Client: The target is an OmpR/PhoB-type domain-containing protein from Pseudomonadota.

Target sequence: MFRDLVMDIRAQRVTLCGQPIKVRPLEFRLLQHFLEHPEQVFSRAELLSTIWGQNVHVTSRTVDLHIGRLRKALNGCGRRNYIRTVHSRGYSLDAQE

Starting minibinder: QNHHILLSKKQTRELEKILSKYIFEKFKDEGDAEENARFFREMVKEAEGDAVMILSSFISVLQ

Predicted complex (target, then binder):
């Protein structure tokens, strides 16, 4: 549980501020990874390897696309940005309230 | 071992048009069709004619 964000791994559901939100499977995996490592900064290459795997033939821009979708899915209750861009380094889950 | 199928610039533009149109139609009712198509066009530029990368990027946008 992270602030107003609740993930039910068994049901594959995400609740934000008590409301179910629609999260695509890949964004769910991204969010789960971030929730397991709060505040940790992951490079695009690290996210590609972890979420997409070793046999990936896509560019790191794919990470930017899916981070953008995740941010939009999390655009809800009073706080606009759970995922922080760390310029030149990557992305992290922002623990700041 | 690593088999590259390299497309000409003309072939790349033709494939990009076809796949971008599909992306637009797939996402037109969700309000993000133009954004998804834009990401794909940038991925095509980065692929530098590599057909496998273009198709893999296309699949990634659809996920």
């Amino acid at each position: 549980m992270f602030r107003d964000l609740v993930m039910d791994i068994r049901a594959q559901r995400v609740t934000l501020c008590g409301q179910p939100i629609k999260v695509r499977p890949l964004e769910f995996r991204l969010l789960q990874h971030f929730l397991e490592h709060p505040e940790q900064v992951f490079s695009r290459a690290e996210l590609l390897s972890t979420i997409w795997g070793q046999n990936v033939h896509v560019t790191s821009r794919t990470v930017d696309l899916h981070i953008g979708r995740l941010r939009k899915a999390l655009n809800g209750c009073g706080r606009r940005n759970y995922i922080r861009t760390v310029h030149s380094r990557g992305y992290s889950l922002d623990a700041q309230e | 071992q690593n088999h590259h199928i390299l497309l000409s610039k003309k072939q790349t533009r033709e494939l990009e048009k076809i796949l971008s149109k599909y992306i637009f139609e797939k996402f037109k009712d969700e309000g993000d069709a133009e954004e998804n198509a834009r990401f794909f066009r940038e991925m095509v530029k980065e692929a530098e004619g590599d057909a496998v990368m273009i198709l893999s990027s296309f699949i990634s946008v659809l996920q």

Consultant: Every structure and effect on binding here is a computational prediction, not a measurement.

Client: M53L changes a methionine in binder helix 3 that rests against target T59. Does the binder become less sticky?

Consultant: No, it is predicted to be about equally sticky, so the parent stays. Leucine touches target H57, V58 and T59 while nearby contacts shift. Either hydrophobic side chain seems to fit.

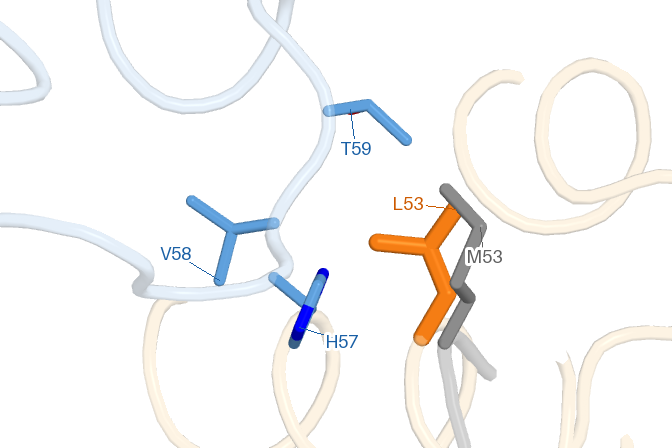
M53L beside target H57, V58 and T59, with the old side chain gray, the new one orange and target residues blue. These views use one predicted model apiece and draw its polar contacts as dashes; the text goes by what most predictions agree on, which may be fewer bonds.

Client: Binder M43, in helix 2, packs against target R61, T62 and L65, while S57, in helix 3, grazes target V58. Is binding gained or reduced with M43F plus S57A?

Consultant: Predicted binding is reduced, and no reliable bound arrangement emerges. Phenylalanine may be too bulky here, but the two mutations cannot be separated.

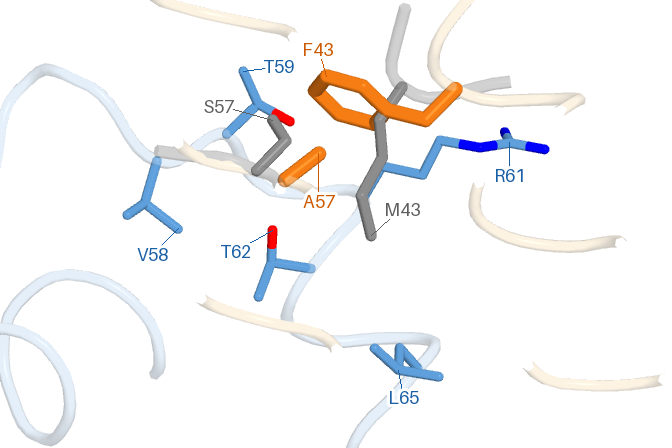
M43F and S57A with target V58, T59, R61, T62 and L65.

Client: Binder E46, in helix 2, forms a salt bridge with target R61 and a hydrogen bond with target T59. Is E46Q, together with S57L, neutral for binding?

Consultant: No, it's predicted to be detrimental, with the binder's placement uncertain. Glutamine gives up the charge that complements arginine, though the larger leucine could also be responsible.

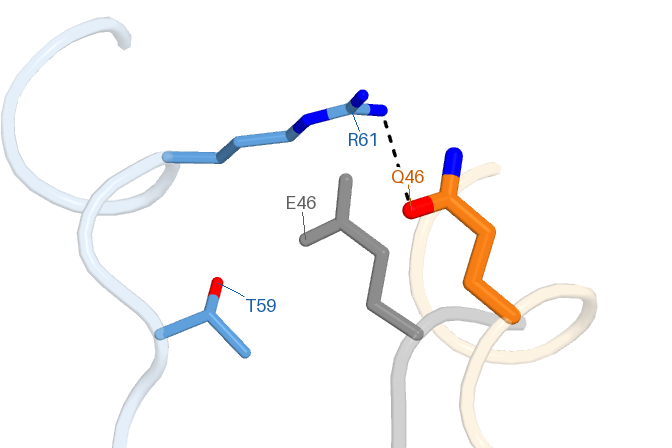
E46Q beside target T59 and R61.

Client: E30L replaces a binder loop glutamate that pairs with target R24. Describe the change in predicted affinity.

Consultant: Predicted affinity falls. Leucine finds no lasting partner, and binder E46 stops packing against target R61. Losing the loop's salt bridge is the likely cost.

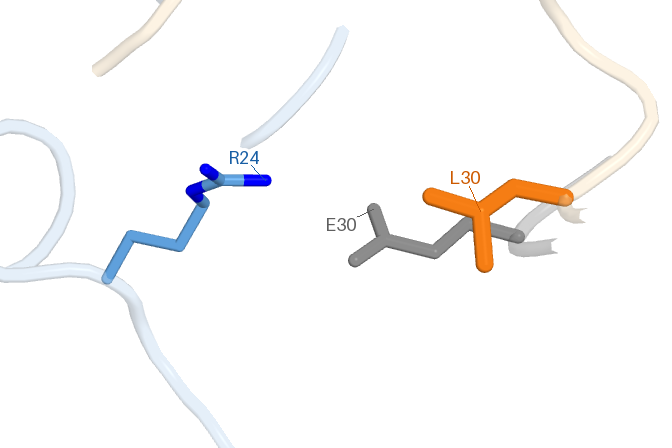
E30L beside target R24.

Client: Binder E35, in helix 2, makes a salt bridge with target K72. With E35L, does the binder become less sticky?

Consultant: Yes, less sticky in the prediction. The docking is too uncertain to read contacts from, but leucine cannot offset lysine's charge, which may matter in this parent.

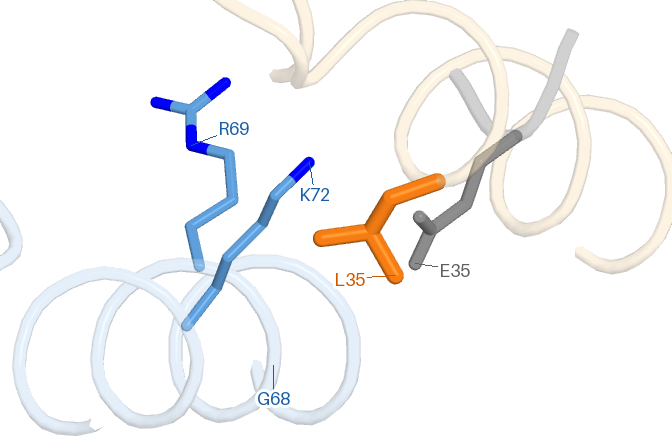
E35L with target G68, R69 and K72.

Client: In helix 3, binder S60 hydrogen-bonds to target T62 and H66, and binder V61 touches target L65 and makes a backbone hydrogen bond to target R69. Is binding gained or reduced with S60T plus V61P?

Consultant: Sharply reduced, as modelled, with no dependable complex. Proline lacks the backbone NH and could distort the helix end, while threonine's extra methyl could crowd the serine's site.

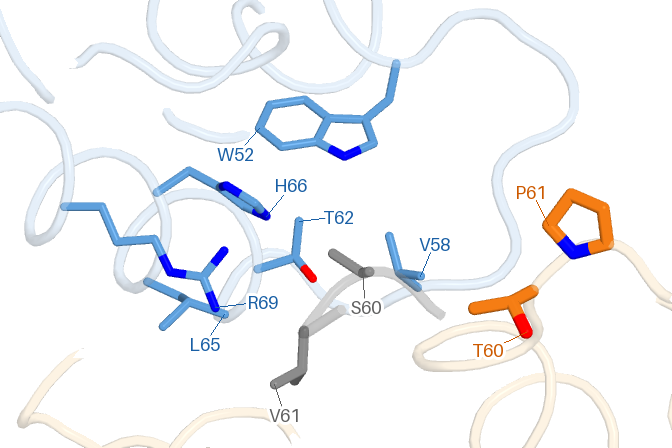
S60T and V61P laid onto the parent's pose, with target W52, V58, T62, L65, H66 and R69.

Client: M53V and V61Y change the binder residues lying against target T59 and L65, respectively. Is that neutral for binding?

Consultant: No, it's predicted to be very detrimental, and the binder has no clear placement. Tyrosine may be too large, and valine suits a helix less well than methionine; either could contribute.

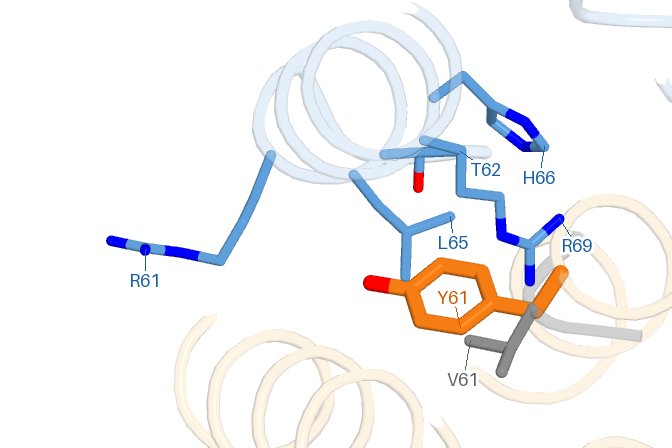
V61Y with target R61, T62, L65, H66 and R69.

Client: M43N alone replaces the binder methionine that meets target R61, T62 and L65. What happens to predicted affinity?

Consultant: Predicted affinity falls. There is no trustworthy structure to inspect, but short, polar asparagine probably covers the nonpolar parts of those residues poorly.

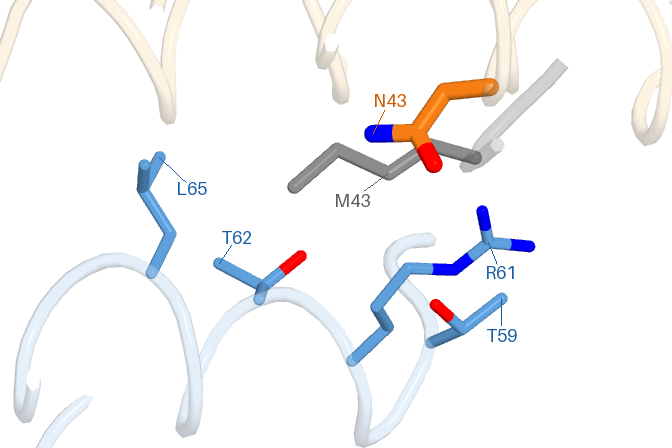
M43N with target T59, R61, T62 and L65.

Client: This design pairs E35L, at the salt bridge to target K72, with S60V, at the hydrogen bonds to target T62 and H66. Is the binder less sticky?

Consultant: Yes, it is computed to be far less sticky, with its position unresolved. E35L alone costs less, which suggests that losing the serine hydroxyl, or adding a branched side chain there, does further harm.

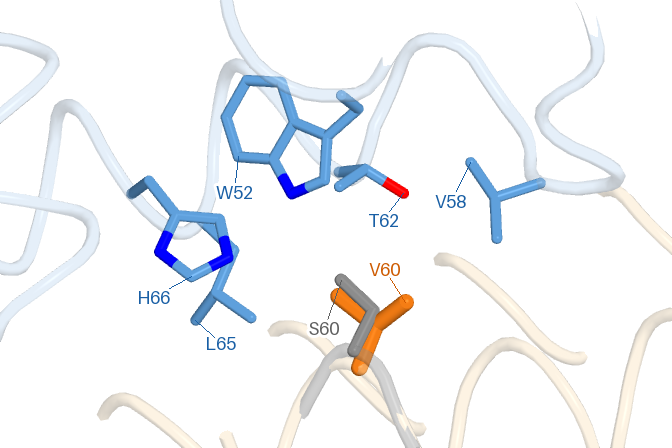
S60V with target W52, V58, T62, L65 and H66.

Client: E30S and E46R replace the binder glutamates paired with target R24 and R61. Is binding gained or reduced?

Consultant: Predicted binding is greatly reduced, and no convincing complex forms. Both acidic partners disappear, and the new arginine may repel target R61, though each mutation's share is unknown.

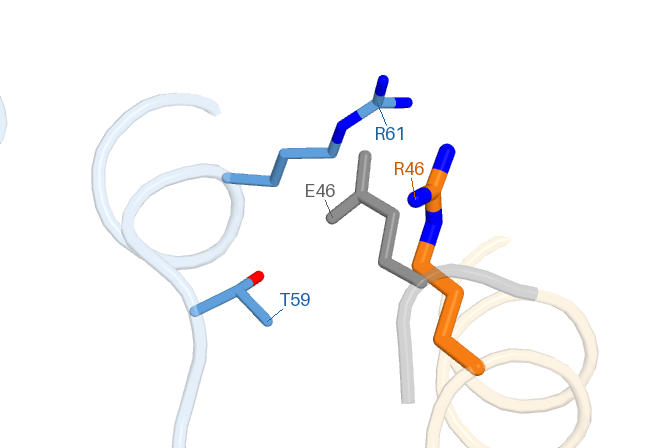
E46R beside target T59 and R61.

Client: Binder N36, in helix 2, hydrogen-bonds to target R69. Is N36I neutral when combined with S60D, at the serine bonded to target T62 and H66?

Consultant: No, it's expected to be strongly detrimental, and the bound geometry is unclear. Isoleucine's side chain cannot hydrogen-bond, and aspartate may bring a charge into a confined site. Either might explain it.

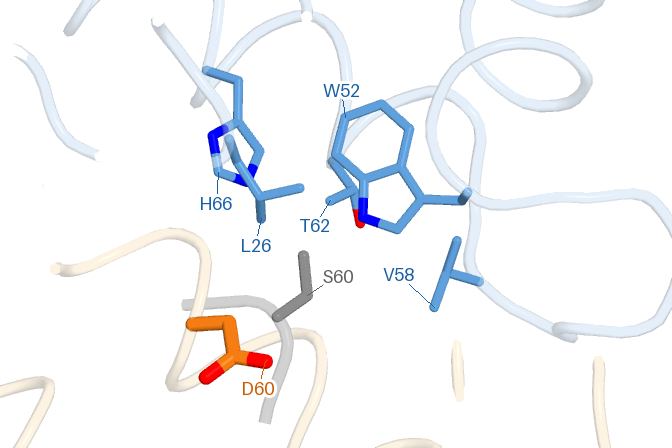
S60D with target L26, W52, V58, T62 and H66.

Client: Binder F39, in helix 2, lies against target R61, D64 and L65, a turn from binder M43 on target R61, T62 and L65. Describe the change in predicted affinity from F39M plus M43A.

Consultant: Predicted affinity falls. M39 keeps target D64 and L65, but A43 hardly reaches the surface. Binder F27 gains contact with target R24, and binder E46 switches its hydrogen bonding from target T59 to target S60. The gap left by alanine plausibly outweighs those additions.

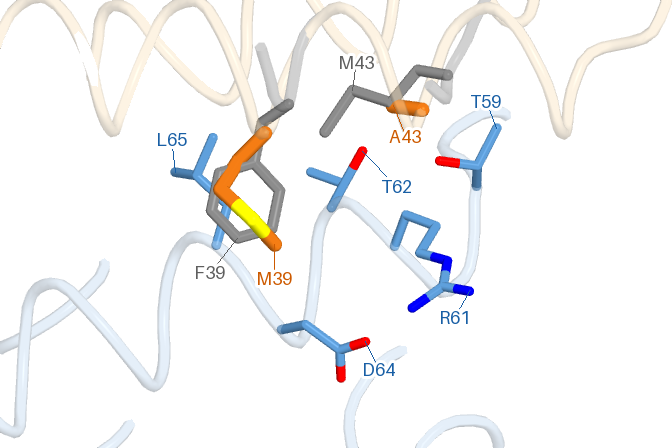
F39M and M43A with target T59, R61, T62, D64 and L65.

Client: M43A now shortens that same methionine alongside E35Q, at the bridge to target K72. Does the binder become less sticky?

Consultant: Yes, less sticky by prediction, with no well-defined docking. Both designs containing A43 fare worse, consistent with lost packing, but neither isolates it, and this one also removes a charge.

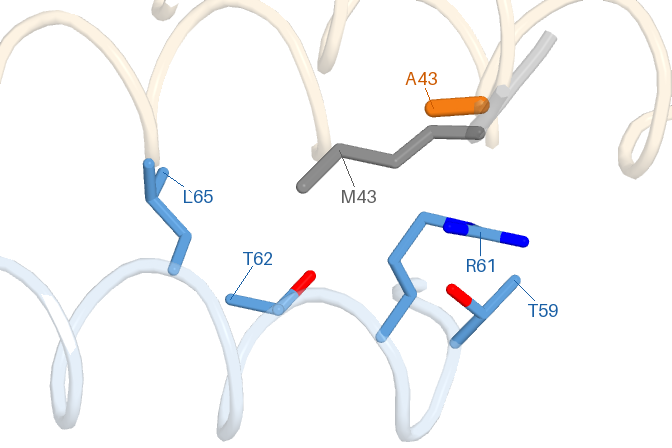
M43A with target T59, R61, T62 and L65.

Client: E30W puts tryptophan where the binder loop forms its salt bridge with target R24. Is binding gained or reduced?

Consultant: Reduced, as modelled. Tryptophan does lie against R24, but that apparently cannot replace the charge pairing, in line with E30L.

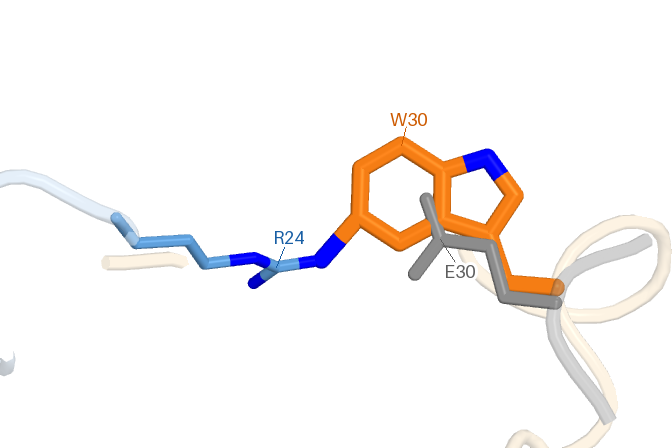
E30W beside target R24.

Client: Binder G31, in the loop, has no consistent target contact, while M43 meets target R61, T62 and L65. Is G31Y plus M43I neutral for binding?

Consultant: No, it's predicted to be beneficial, and this design becomes the parent. I43 packs against target T59, R61 and T62, while Y31 has no stable partner. Binder F27 gains target R24, binder E46 moves its hydrogen bonding to target S60, and binder S56 loses its packing against target H57. Isoleucine may fill this patch better than phenylalanine, asparagine or alanine, but tyrosine could also help by restraining the loop.

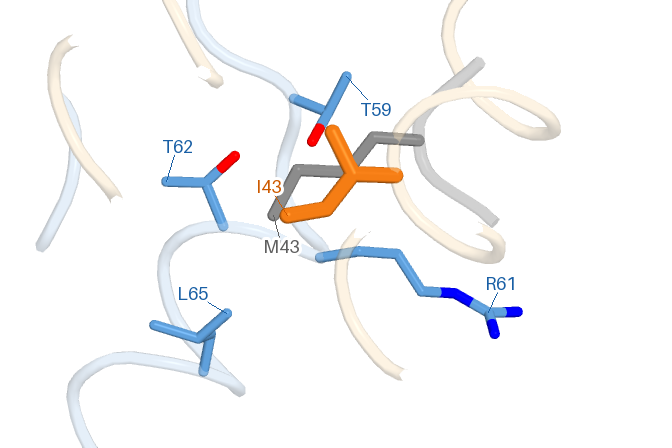
M43I with target T59, R61, T62 and L65.

Client: In this parent, binder F39 touches target D64 and L65. With F39M alone, does the binder become less sticky?

Consultant: No, it is predicted to become stickier, so F39M is carried forward. Methionine touches the same two residues, and binder E35 loses its bridge to target K72, so the contacts don't explain the gain. A flexible chain may simply fit better. The earlier loss with F39M may therefore reflect M43A, although the parents differ.

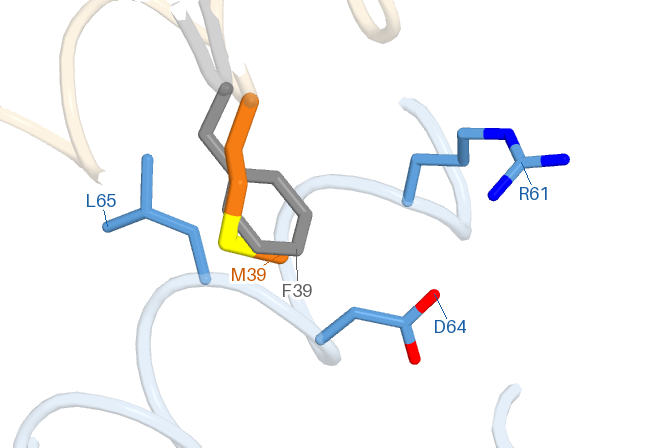
F39M with target R61, D64 and L65.

Client: Binder S57 now hydrogen-bonds to target T62 and the backbone of target T59. Describe the change in predicted affinity from S57M.

Consultant: Predicted affinity falls steeply, so the parent stays. Methionine touches target V58 but makes neither hydrogen bond. Binder Y31 loses the contacts it has in this parent with target R24 and R69, and M39 leaves target D64, although the bridge to target K72 returns. A small hydroxyl side chain probably lets the helix sit close.

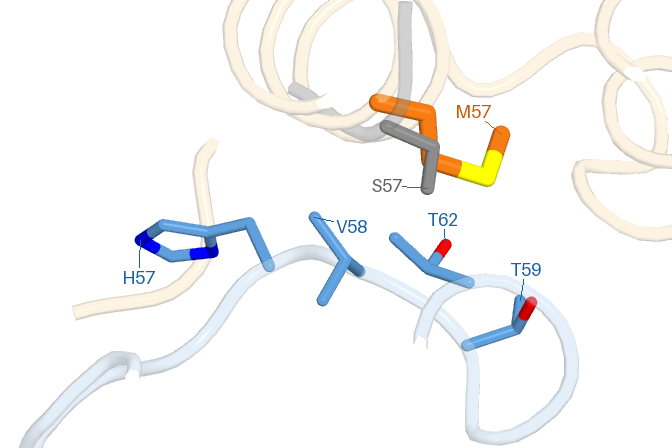
S57M with target H57, V58, T59 and T62.

Client: Which design is best overall?

Consultant: The one carrying G31Y, M43I and F39M. It is predicted to bind far better than the start, with a confidently modelled interface.

Final sequence: QNHHILLSKKQTRELEKILSKYIFEKFKDEYDAEENARMFREIVKEAEGDAVMILSSFISVLQ

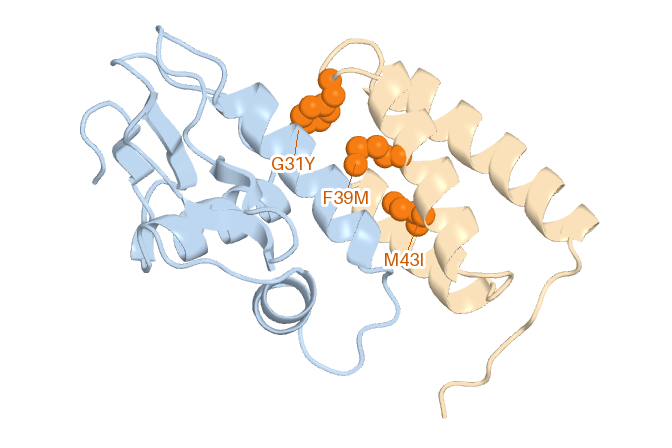
The final complex, with the target pale blue, the binder pale orange, and the G31Y, F39M and M43I side chains as orange spheres.

Client: What does this target want from a binder?

Consultant: The predictions favor medium-sized hydrophobic side chains on helix 2, with M39 and I43 covering target T59, R61, T62, D64 and L65. Around them, they favor acidic partners for basic residues: binder E30 for target K22 and R24, and binder E46 for target R61. Binder E35 is less clear, since replacing it hurts the starting design, yet the best design lacks its salt bridge.

On helix 3, they favor small hydrogen-bonding residues: binder S57 for target T59 and T62, and binder S60 for target W52 and H66. The binder's aromatic F27 and Y31 lie against target R24 and R69, and its N36 and V61 backbone hydrogen-bond to R69, though none of these four is tested alone.

The predictions argue against hydrophobic replacements for binder E30, a short polar residue at 43 and bulk at 57. On the weaker evidence of paired mutations, they also disfavor alanine or phenylalanine at 43, removing or reversing the charge at 46, replacing serine at 60, and proline or tyrosine at 61.